The surface this binder covers is mostly helix: a few greasy side chains ringed by lysines, arginines and glutamates, with loop residues along one edge. It belongs to a helix-hairpin-helix DNA-binding motif class 1 domain-containing protein from unclassified Acidobacteriota, and the sequence may be one domain of that protein. The binder is an antibody Fv, with one heavy and one light variable domain. All the structures and rankings described here are computed; nothing has been measured.

Target sequence: MRVTAIVLLIINLNTASVQQLQSLPGIGPALARRIVDFREKNHGFKRVEELLAVPGISEKRWRAIRDKVEVTPVGGNQAGVSGPHSPPRLLCELCEEGNITE

Starting heavy and light chains: VH: QVQLQQSGPELVKPGASVKISCKASGYNFTNSFLNWVKQRPGQGLEWIGRIFPLIGLINYSEKFKGKATLTADKSSSTAYMHLSSLTSVDSAVYFCARFGTFPYDDPDSDYWGQGTSVTVSS VL: DILLTQSPAILSVSPGERVSLSCRASQSVRNALHWYQQRTNGSPRPLIKYANVLNSGIPSRFSGSGSGTDFTLNINSVESEDIADYFCQQDKTYPDTFGAGTKLELK

Co-folded model of the target and the binder:
């Protein structure tokens, strides 16, 4: 079988290190630092599409990585504004730590 | 060539609302944060919040939640700030500004509007 | 919120003097500390970004130093056109915050 059981490693944008972020397509050290800087400035990512606000992340790059990343859900109350583009939680749960083929 | 052109001065009564505009040109308005800053006479600057028009991402300073509402019209490259329930402490000059993100952007990529004076008089 | 404390509040100088303006952050902002000049009735003018990067068109007598919590803006030979208010800003985390400013005036 040449299709390959590709082990899908989902990177959590809110906990990933600069090194872990560099495993994403087109994300070198500079962009990985920018992602972490955005995370720190904004008290975390609330939606994957917020990557589009990180300097140097084009729509093309965002489309290449959006299925490889996840965010921690915003709490259930109205403390933060939830955007209309929040990713489905189900997509991310298949790839959480310890839940997947190790 | 970057310009942030703000609407003119406002003289209003306590309890009223005002909407300040900031028309951008010369850069990609949709893909940049636009910030709003307050300056009371003889005092420093206070960051109100920012908007990223492409995805409607808005961050507010806690002090201005409920006071300020930020919106943007991508088709006209114009940002707006609505200030509600005005009192004397809201009398200030309000700036819109685009802050660069050096070292990721050119250090010369900061631009400020000319300011909009809001005076709340009894 | 990260508090920025500028000192002194007012600095009276003669032309040609070297001056140092201080900005201290209540917690580390690493190098995300920026300096602005504001003349009376003017908009803030960027001087220095990221602690020590001089903006284009700013005279070389201006320089910045520091990281973490302690930052300095230097003017190595003050000129009359430098009479203004000077503010520091951090943008490491929102809300962005500004110092209260240092007013530079002539003796």
């Amino acid at each position: 079988m040449r299709v390959t059981a590709i082990v899908l490693l989902i990177i959590n944008l809110n906990t990933a290190s600069v090194q872990q972020l560099q495993s994403l397509p087109g994300i070198g050290p500079a962009l990985a630092r920018r992602i972490v800087d955005f995370r720190e400035k904004n008290h975390g990512f609330k939606r994957v599409e917020e990557l589009l606000a990180v300097p140097g992340i084009s729509e093309k790059r965002w489309r290449a990585i959006r299925d490889k990343v996840e965010v921690t859900p915003v709490g259930g109350n109205q403390a933060g504004v939830s955007g209309p583009h929040s990713p489905p939680r189900l997509l991310c749960e298949l790839c959480e730590e310890g839940n997947i083929t190790e | 060539q970057v310009q942030l052109q703000q609407s003119g001065p406002e003289l209003v009564k306590p309890g009223a609302s005002v909407k300040i505009s900031c028309k951008a040109s010369g850069y990609n308005f949709t893909n940049s944060f636009l910030n709003w800053v307050k300056q009371r006479p003889g005092q420093g600057l206070e960051w109100i919040g920012r908007i990223f028009p492409l995805i409607g991402l808005i961050n507010y300073s806690e002090k201005f939640k409920g006071k300020a509402t930020l919106t943007a019209d991508k088709s006209s490259s114009t940002a707006y700030m609505h200030l509600s329930s005005l009192t004397s402490v809201d009398s200030a000059v309000y700036f819109c500004a685009r802050f660069g993100t050096f070292p990721y952007d050119d250090p010369d990529s900061d631009y400020w509007g000319q300011g909009t004076s809001v005076t709340v008089s009894s | 919120d990260i508090l920025l404390t500028q000192s002194p509040a007012i600095l009276s100088v003669s032309p040609g003097e070297r001056v140092s303006l201080s900005c201290r952050a209540s917690q580390s902002v690493r190098n995300a500390l920026h300096w602005y000049q504001q003349r009376t009735n003017g908009s803030p003018r960027p001087l220095i970004k990221y602690a020590n990067v001089l903006n284009s068109g700013i005279p070389s007598r201006f320089s910045g130093s520091g990281s973490g919590t302690d930052f300095t803006l230097n003017i190595n030979s003050v000129e009359s056109e430098d009479i203004a208010d000077y503010f520091c800003q951090q943008d490491k985390t929102y809300p962005d915050t500004f110092g209260a400013g240092t007013k530079l005036e002539l003796k």

Residues are numbered sequentially along each chain shown. In the starting model, the heavy chain covers the greasy part. Phe33 in CDR-H1 and Phe52 in CDR-H2 pack against target Ala53, with Phe38 and Leu52 beside it. Heavy Leu54, Ile55 and Leu57 extend this contact over Leu52 and Glu50, while Thr101 and Tyr104 in CDR-H3 reach Pro55 and Arg34. The light chain sits over the charged part, where CDR-L3 meets target Lys41, Asn42 and His43, and Arg30 in CDR-L1 pairs with Asp37 and Glu40.

Round 1 makes one mutation, heavy Asn31Arg in CDR-H1. The asparagine has no steady contact with the target. The arginine version ranks higher than the start and becomes the current lead. Its side chain now hydrogen-bonds to the backbone of target Leu52 and Ile57, probably because a longer polar side chain can reach groups that asparagine cannot.

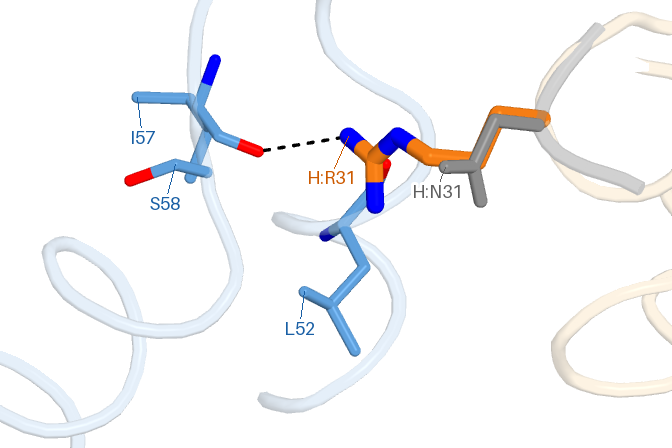
Heavy Asn31Arg near target Leu52, Ile57 and Ser58, with the old side chain in gray, the new one in orange and the target's residues in blue. Each close-up shows one of several predicted models, with close polar atoms joined by dashes; some don't hold up in repeat predictions, and the text doesn't count them.

Round 2 combines heavy Arg50Ala and Ile55Phe, both in CDR-H2, with light Asp91Glu in CDR-L3. Arg50 hydrogen-bonds to target Asn42 and lies against Lys41, a like charge. Ile55 packs on Glu49, Glu50 and Leu52, and its backbone hydrogen-bonds to Arg47. The backbone of light Asp91 hydrogen-bonds to Lys41. By the score, the triple mutant is inferior to the current lead, which stays in place. Ala50 touches nothing steadily, and Phe55 keeps the two glutamates but loses Leu52 and Arg47. Glu91 keeps its backbone bond and adds a salt bridge to Lys41. The lost contacts in CDR-H2 may explain the drop, but the round cannot divide the blame.

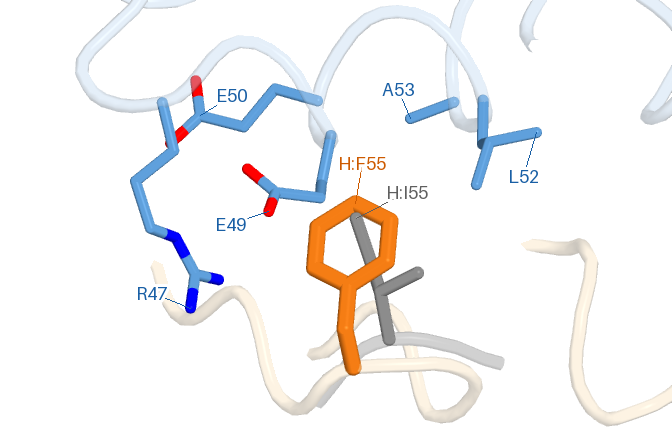
Heavy Ile55Phe near target Arg47, Glu49, Glu50, Leu52 and Ala53.

Round 3 tests heavy Leu57Tyr in CDR-H2. The leucine packs on target Phe38 and Glu50. The tyrosine ranks far lower, so the current lead is unchanged. The model does not place the new side chain with confidence, so its contacts cannot be read. A plausible reason is that a bulkier ring with a polar hydroxyl suits this spot less well than a compact, greasy leucine.

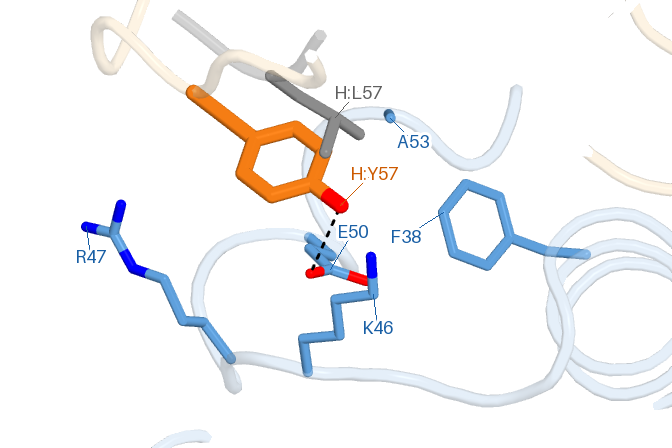
Heavy Leu57Tyr near target Phe38, Lys46, Arg47, Glu50 and Ala53.

Round 4 joins heavy Thr101Asp in CDR-H3 with light Thr93Ile and Tyr94Asn in CDR-L3. Thr101 packs on target Pro55. The side chain of Thr93 hydrogen-bonds to the backbone of Glu40 and Lys41. Tyr94 packs on Lys41, Asn42 and His43, while its own backbone hydrogen-bonds to Lys41 and His43. The combination is superior by the score and replaces the current lead. Asp101 still packs on Pro55, and Ile93 trades its hydrogen bonds for packing on Glu40. Asn94 keeps the backbone bonds and the packing on Lys41, and adds a hydrogen bond to Asn42. That new polar match may help, though this round alone cannot say which mutation matters.

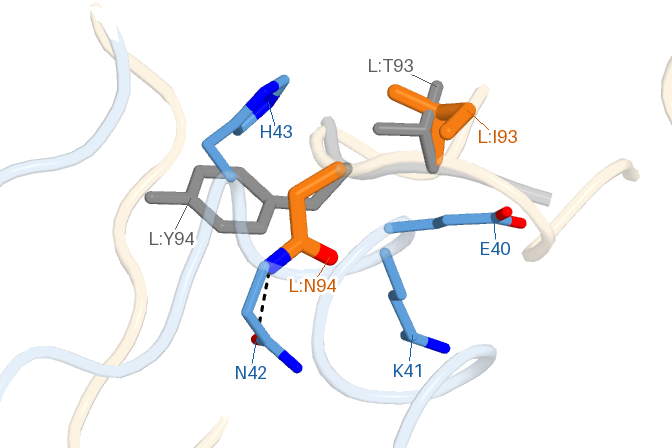
Light Tyr94Asn and Thr93Ile near target Glu40, Lys41, Asn42 and His43.

Round 5 brings together heavy Thr30Ala in CDR-H1, heavy Tyr104Ser in CDR-H3 and light Ala32Ser in CDR-L1. Only Tyr104 has steady contacts, packing on target Arg34 and Pro55. The result ranks level with the current lead, which is kept. Ser104 makes only marginal contact with Arg34, and the other two positions still touch nothing steadily. The tyrosine's packing seems to add little to the predicted binding.

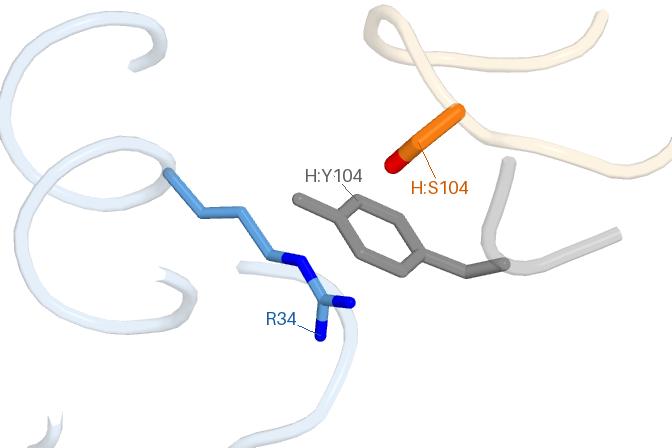
Heavy Tyr104Ser near target Arg34, with the old binder laid onto the new pose.

Round 6 changes heavy Asp110Ser in CDR-H3, where the aspartate has no steady target contact. The score barely separates the two versions, and the current lead stays. Serine makes no steady contact either, which fits a position that takes no direct part in the interface.

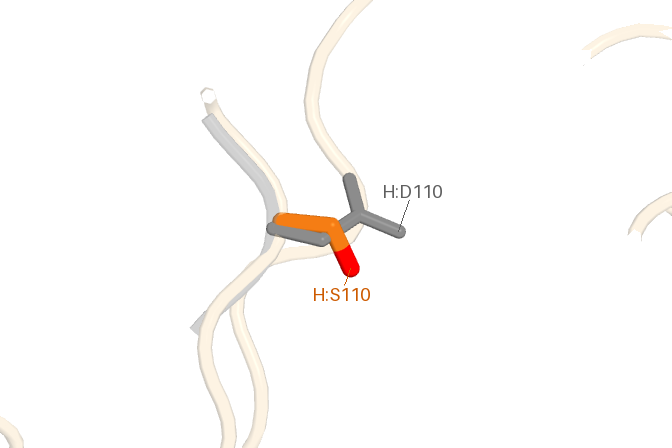
Heavy Asp110Ser, with no target residue close enough to be drawn.

Round 7 returns to CDR-H3 with heavy Tyr104Ala, removing the ring that packs on target Arg34 and Pro55. Its rank is about equal to that of the current lead, which is not replaced. Ala104 only grazes Arg34, while heavy Ile55 gains packing on Glu50. As with serine, losing the ring appears to cost little.

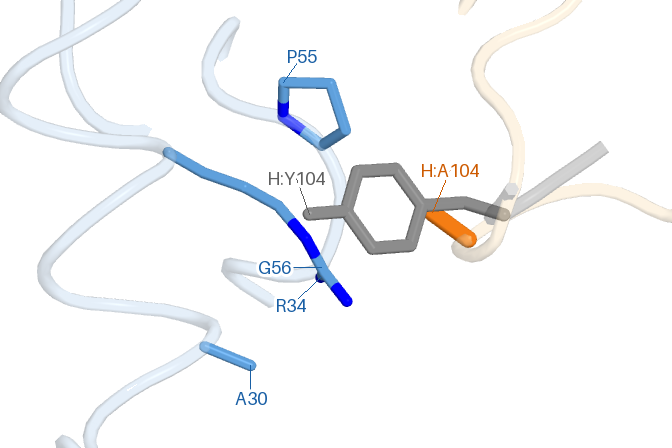
Heavy Tyr104Ala near target Ala30, Arg34, Pro55 and Gly56.

Round 8 makes light Asn94Tyr in CDR-L3, restoring the starting residue within the current lead. Asn94 hydrogen-bonds to target Asn42 and packs on Lys41, with backbone bonds to Lys41 and His43. The tyrosine version ranks lower, and the current lead holds. Tyr94 keeps the backbone bonds and packs on Lys41 and His43, but the bond to Asn42 is gone, as is the salt bridge between light Arg30 and Glu40. Losing the small amide's polar match to Asn42 is the likelier cause.

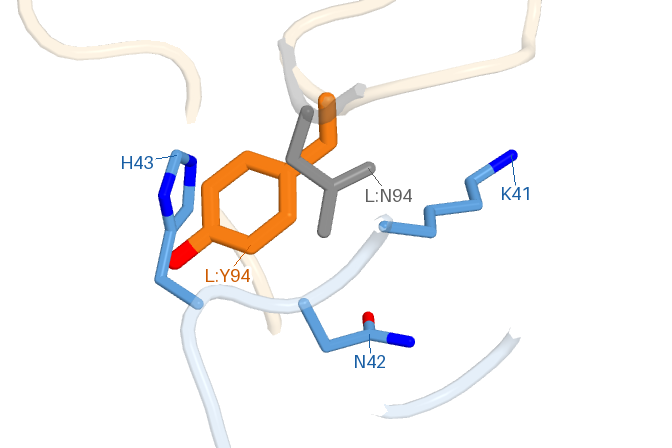
Light Asn94Tyr near target Lys41, Asn42 and His43.

Round 9 combines heavy Phe33Leu in CDR-H1, heavy Leu57Asp in CDR-H2 and light Ile93Leu in CDR-L3. Phe33 packs on target Phe38 and Ala53, Leu57 on Glu50, and Ile93 on Glu40. Against the current lead, which remains, this design is inferior by a wide margin. Leu33 makes only slight contact with Phe38 and Ala53, and light Leu93 moves to His43. Asp57 forms a salt bridge with Arg47 but sits close to Glu50, and heavy Ile55 loses Leu52. Like charges at Glu50 and a thinner greasy contact at position 33 could both contribute; the round does not separate them.

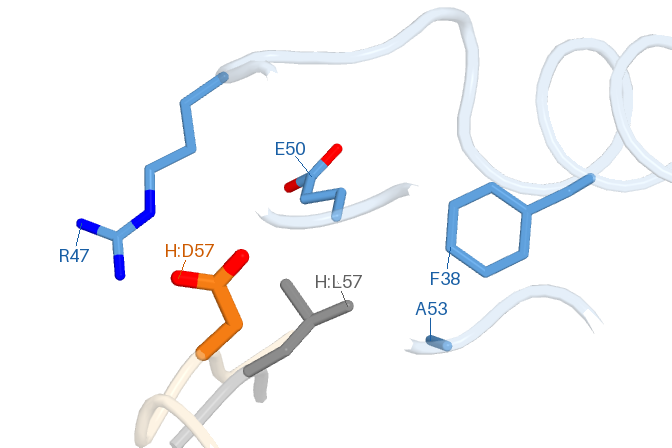
Heavy Leu57Asp near target Phe38, Arg47, Glu50 and Ala53.

Round 10 pairs heavy Phe52Trp and Ile55Leu in CDR-H2 with heavy Asp101Gln in CDR-H3. Phe52 packs on target Leu52 and Ala53, Ile55 on Leu52, and Asp101 on Pro55. The trio ranks far lower, leaving the current lead as it was. Trp52 and Gln101 keep the same partners, whereas Leu55 shifts from Leu52 to Glu49. Light Asn94 even gains a side-chain hydrogen bond to the backbone of Lys41. These contacts do not account for so large a fall.

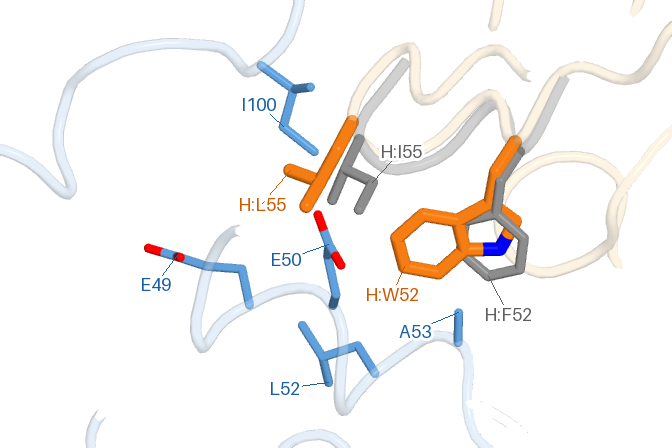
Heavy Ile55Leu and Phe52Trp near target Glu49, Glu50, Leu52, Ala53 and Ile100, with the old binder laid onto the new pose.

Round 11 joins heavy Phe33Tyr in CDR-H1 with light Arg30Gly and Ala32Ser in CDR-L1. Phe33 packs on target Phe38 and Ala53, Arg30 forms salt bridges with Asp37 and Glu40, and Ala32 has no steady contact. No real difference in rank appears, and the current lead is retained. Tyr33 keeps Ala53 but not Phe38, while Gly30 and Ser32 touch nothing steadily. The salt bridges look dispensable in this setting, perhaps because they lie among other charged groups.

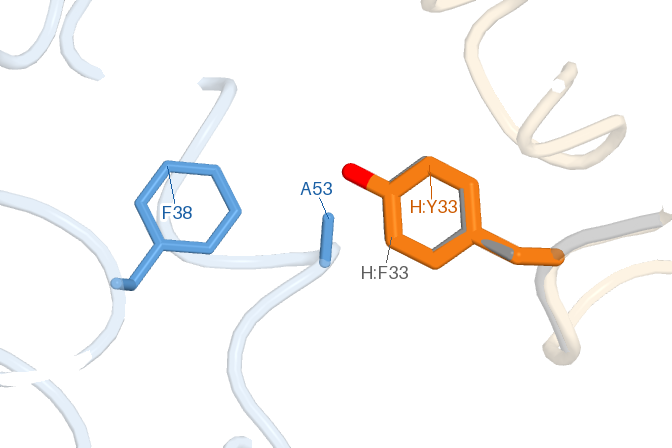
Heavy Phe33Tyr near target Phe38 and Ala53, with the old binder laid onto the new pose.

Round 12 takes light Asp91Glu in CDR-L3 by itself. The aspartate's backbone hydrogen-bonds to target Lys41. The glutamate version matches the current lead in rank, so nothing is carried forward. The same backbone bond remains, and the two side chains carry the same charge, which fits the unchanged result.

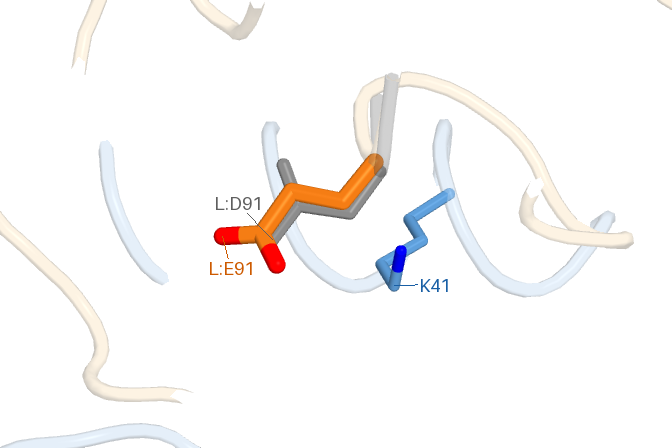
Light Asp91Glu near target Lys41.

Round 13 isolates light Ile93Leu in CDR-L3, where the isoleucine packs on target Glu40. The two designs rank about the same, and the current lead stays. Leu93 packs on Lys41 and His43 instead. One greasy side chain of similar size seems able to stand in for the other.

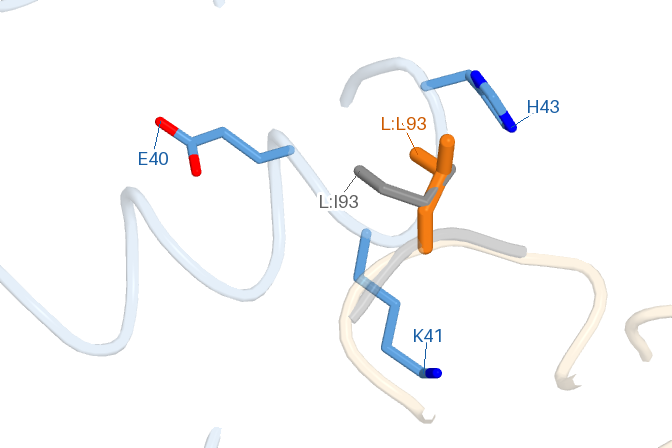
Light Ile93Leu near target Glu40, Lys41 and His43.

Round 14 tries light Asn94Arg in CDR-L3, at the residue that hydrogen-bonds to target Asn42 and packs on Lys41. The arginine is inferior by the score, and the current lead is kept. Arg94 retains the backbone bonds and packs on Lys41 and Asn42, but it loses the hydrogen bond to Asn42 and puts a positive charge near Lys41. Heavy Ile55 also loses Leu52. Charge repulsion and the missing hydrogen bond are the likely causes.

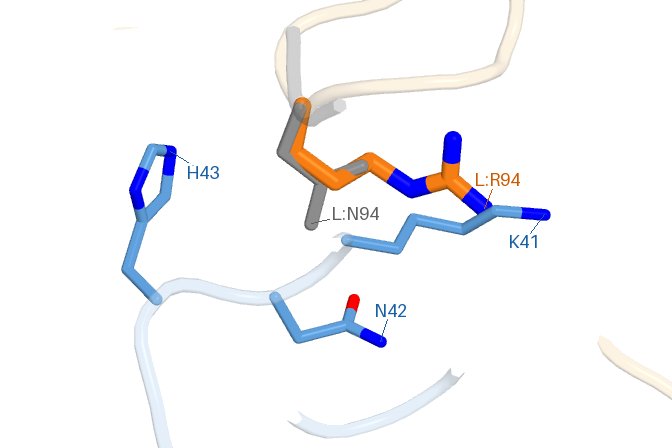
Light Asn94Arg near target Lys41, Asn42 and His43.

Round 15 tests heavy Tyr104Ser in CDR-H3 alone, again replacing the ring that packs on target Arg34 and Pro55. It ranks on a par with the current lead, which is not displaced. Ser104 has only a faint contact with Arg34, so the tyrosine's packing again seems to matter little.

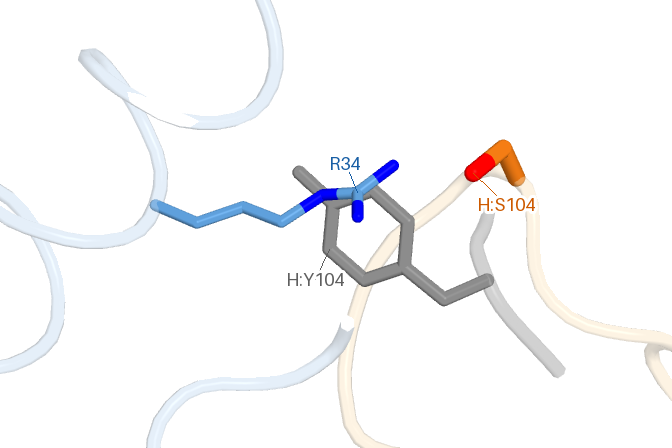
Heavy Tyr104Ser, tested alone, near target Arg34, with the old binder laid onto the new pose.

The best design overall is therefore the one from round 4. It carries heavy Asn31Arg and Thr101Asp with light Thr93Ile and Tyr94Asn, and it ranks far higher than the start.

Final heavy and light chains: VH: QVQLQQSGPELVKPGASVKISCKASGYNFTRSFLNWVKQRPGQGLEWIGRIFPLIGLINYSEKFKGKATLTADKSSSTAYMHLSSLTSVDSAVYFCARFGDFPYDDPDSDYWGQGTSVTVSS VL: DILLTQSPAILSVSPGERVSLSCRASQSVRNALHWYQQRTNGSPRPLIKYANVLNSGIPSRFSGSGSGTDFTLNINSVESEDIADYFCQQDKINPDTFGAGTKLELK

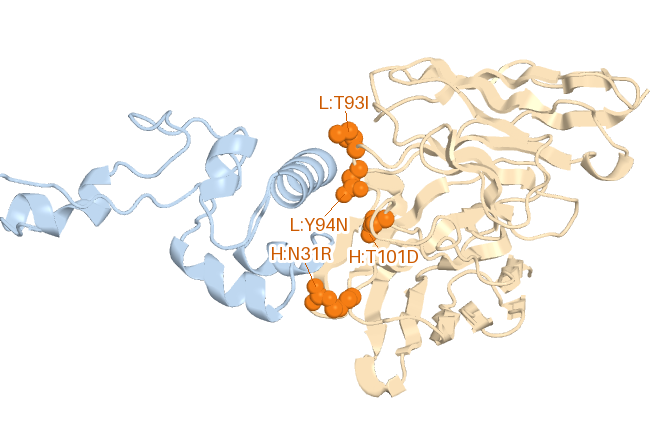
The whole final complex, with the target in pale blue, the binder in pale orange and the side chains that differ from the start as orange spheres.

For this target, the predictions favor a greasy heavy-chain center flanked by well-matched polar contacts. Heavy position 57 wants leucine: tyrosine alone ranks far lower, and aspartate appears only in a combination that falls just as heavily. Phe52 and Ile55 pack on the greasy patch and are best kept, though their replacements were tested only alongside other mutations. At position 33 an aromatic ring looks safest, since tyrosine is tolerated in company and leucine appears only in a losing group. Heavy position 31 rewards a long polar side chain, here arginine, that can reach the target's backbone. Heavy Arg50 is worth keeping for now, as its loss was never tested alone.

On the light chain, position 94 wants a small polar side chain to meet Asn42; the bulky tyrosine and the positively charged arginine both rank lower beside Lys41. Position 93 accepts either isoleucine or leucine, and position 91 either acid. Heavy Tyr104 and Asp110 can change with little predicted cost, which leaves room for other needs. The main things to avoid are polar or bulky replacements for heavy Leu57, and added positive charge beside Lys41.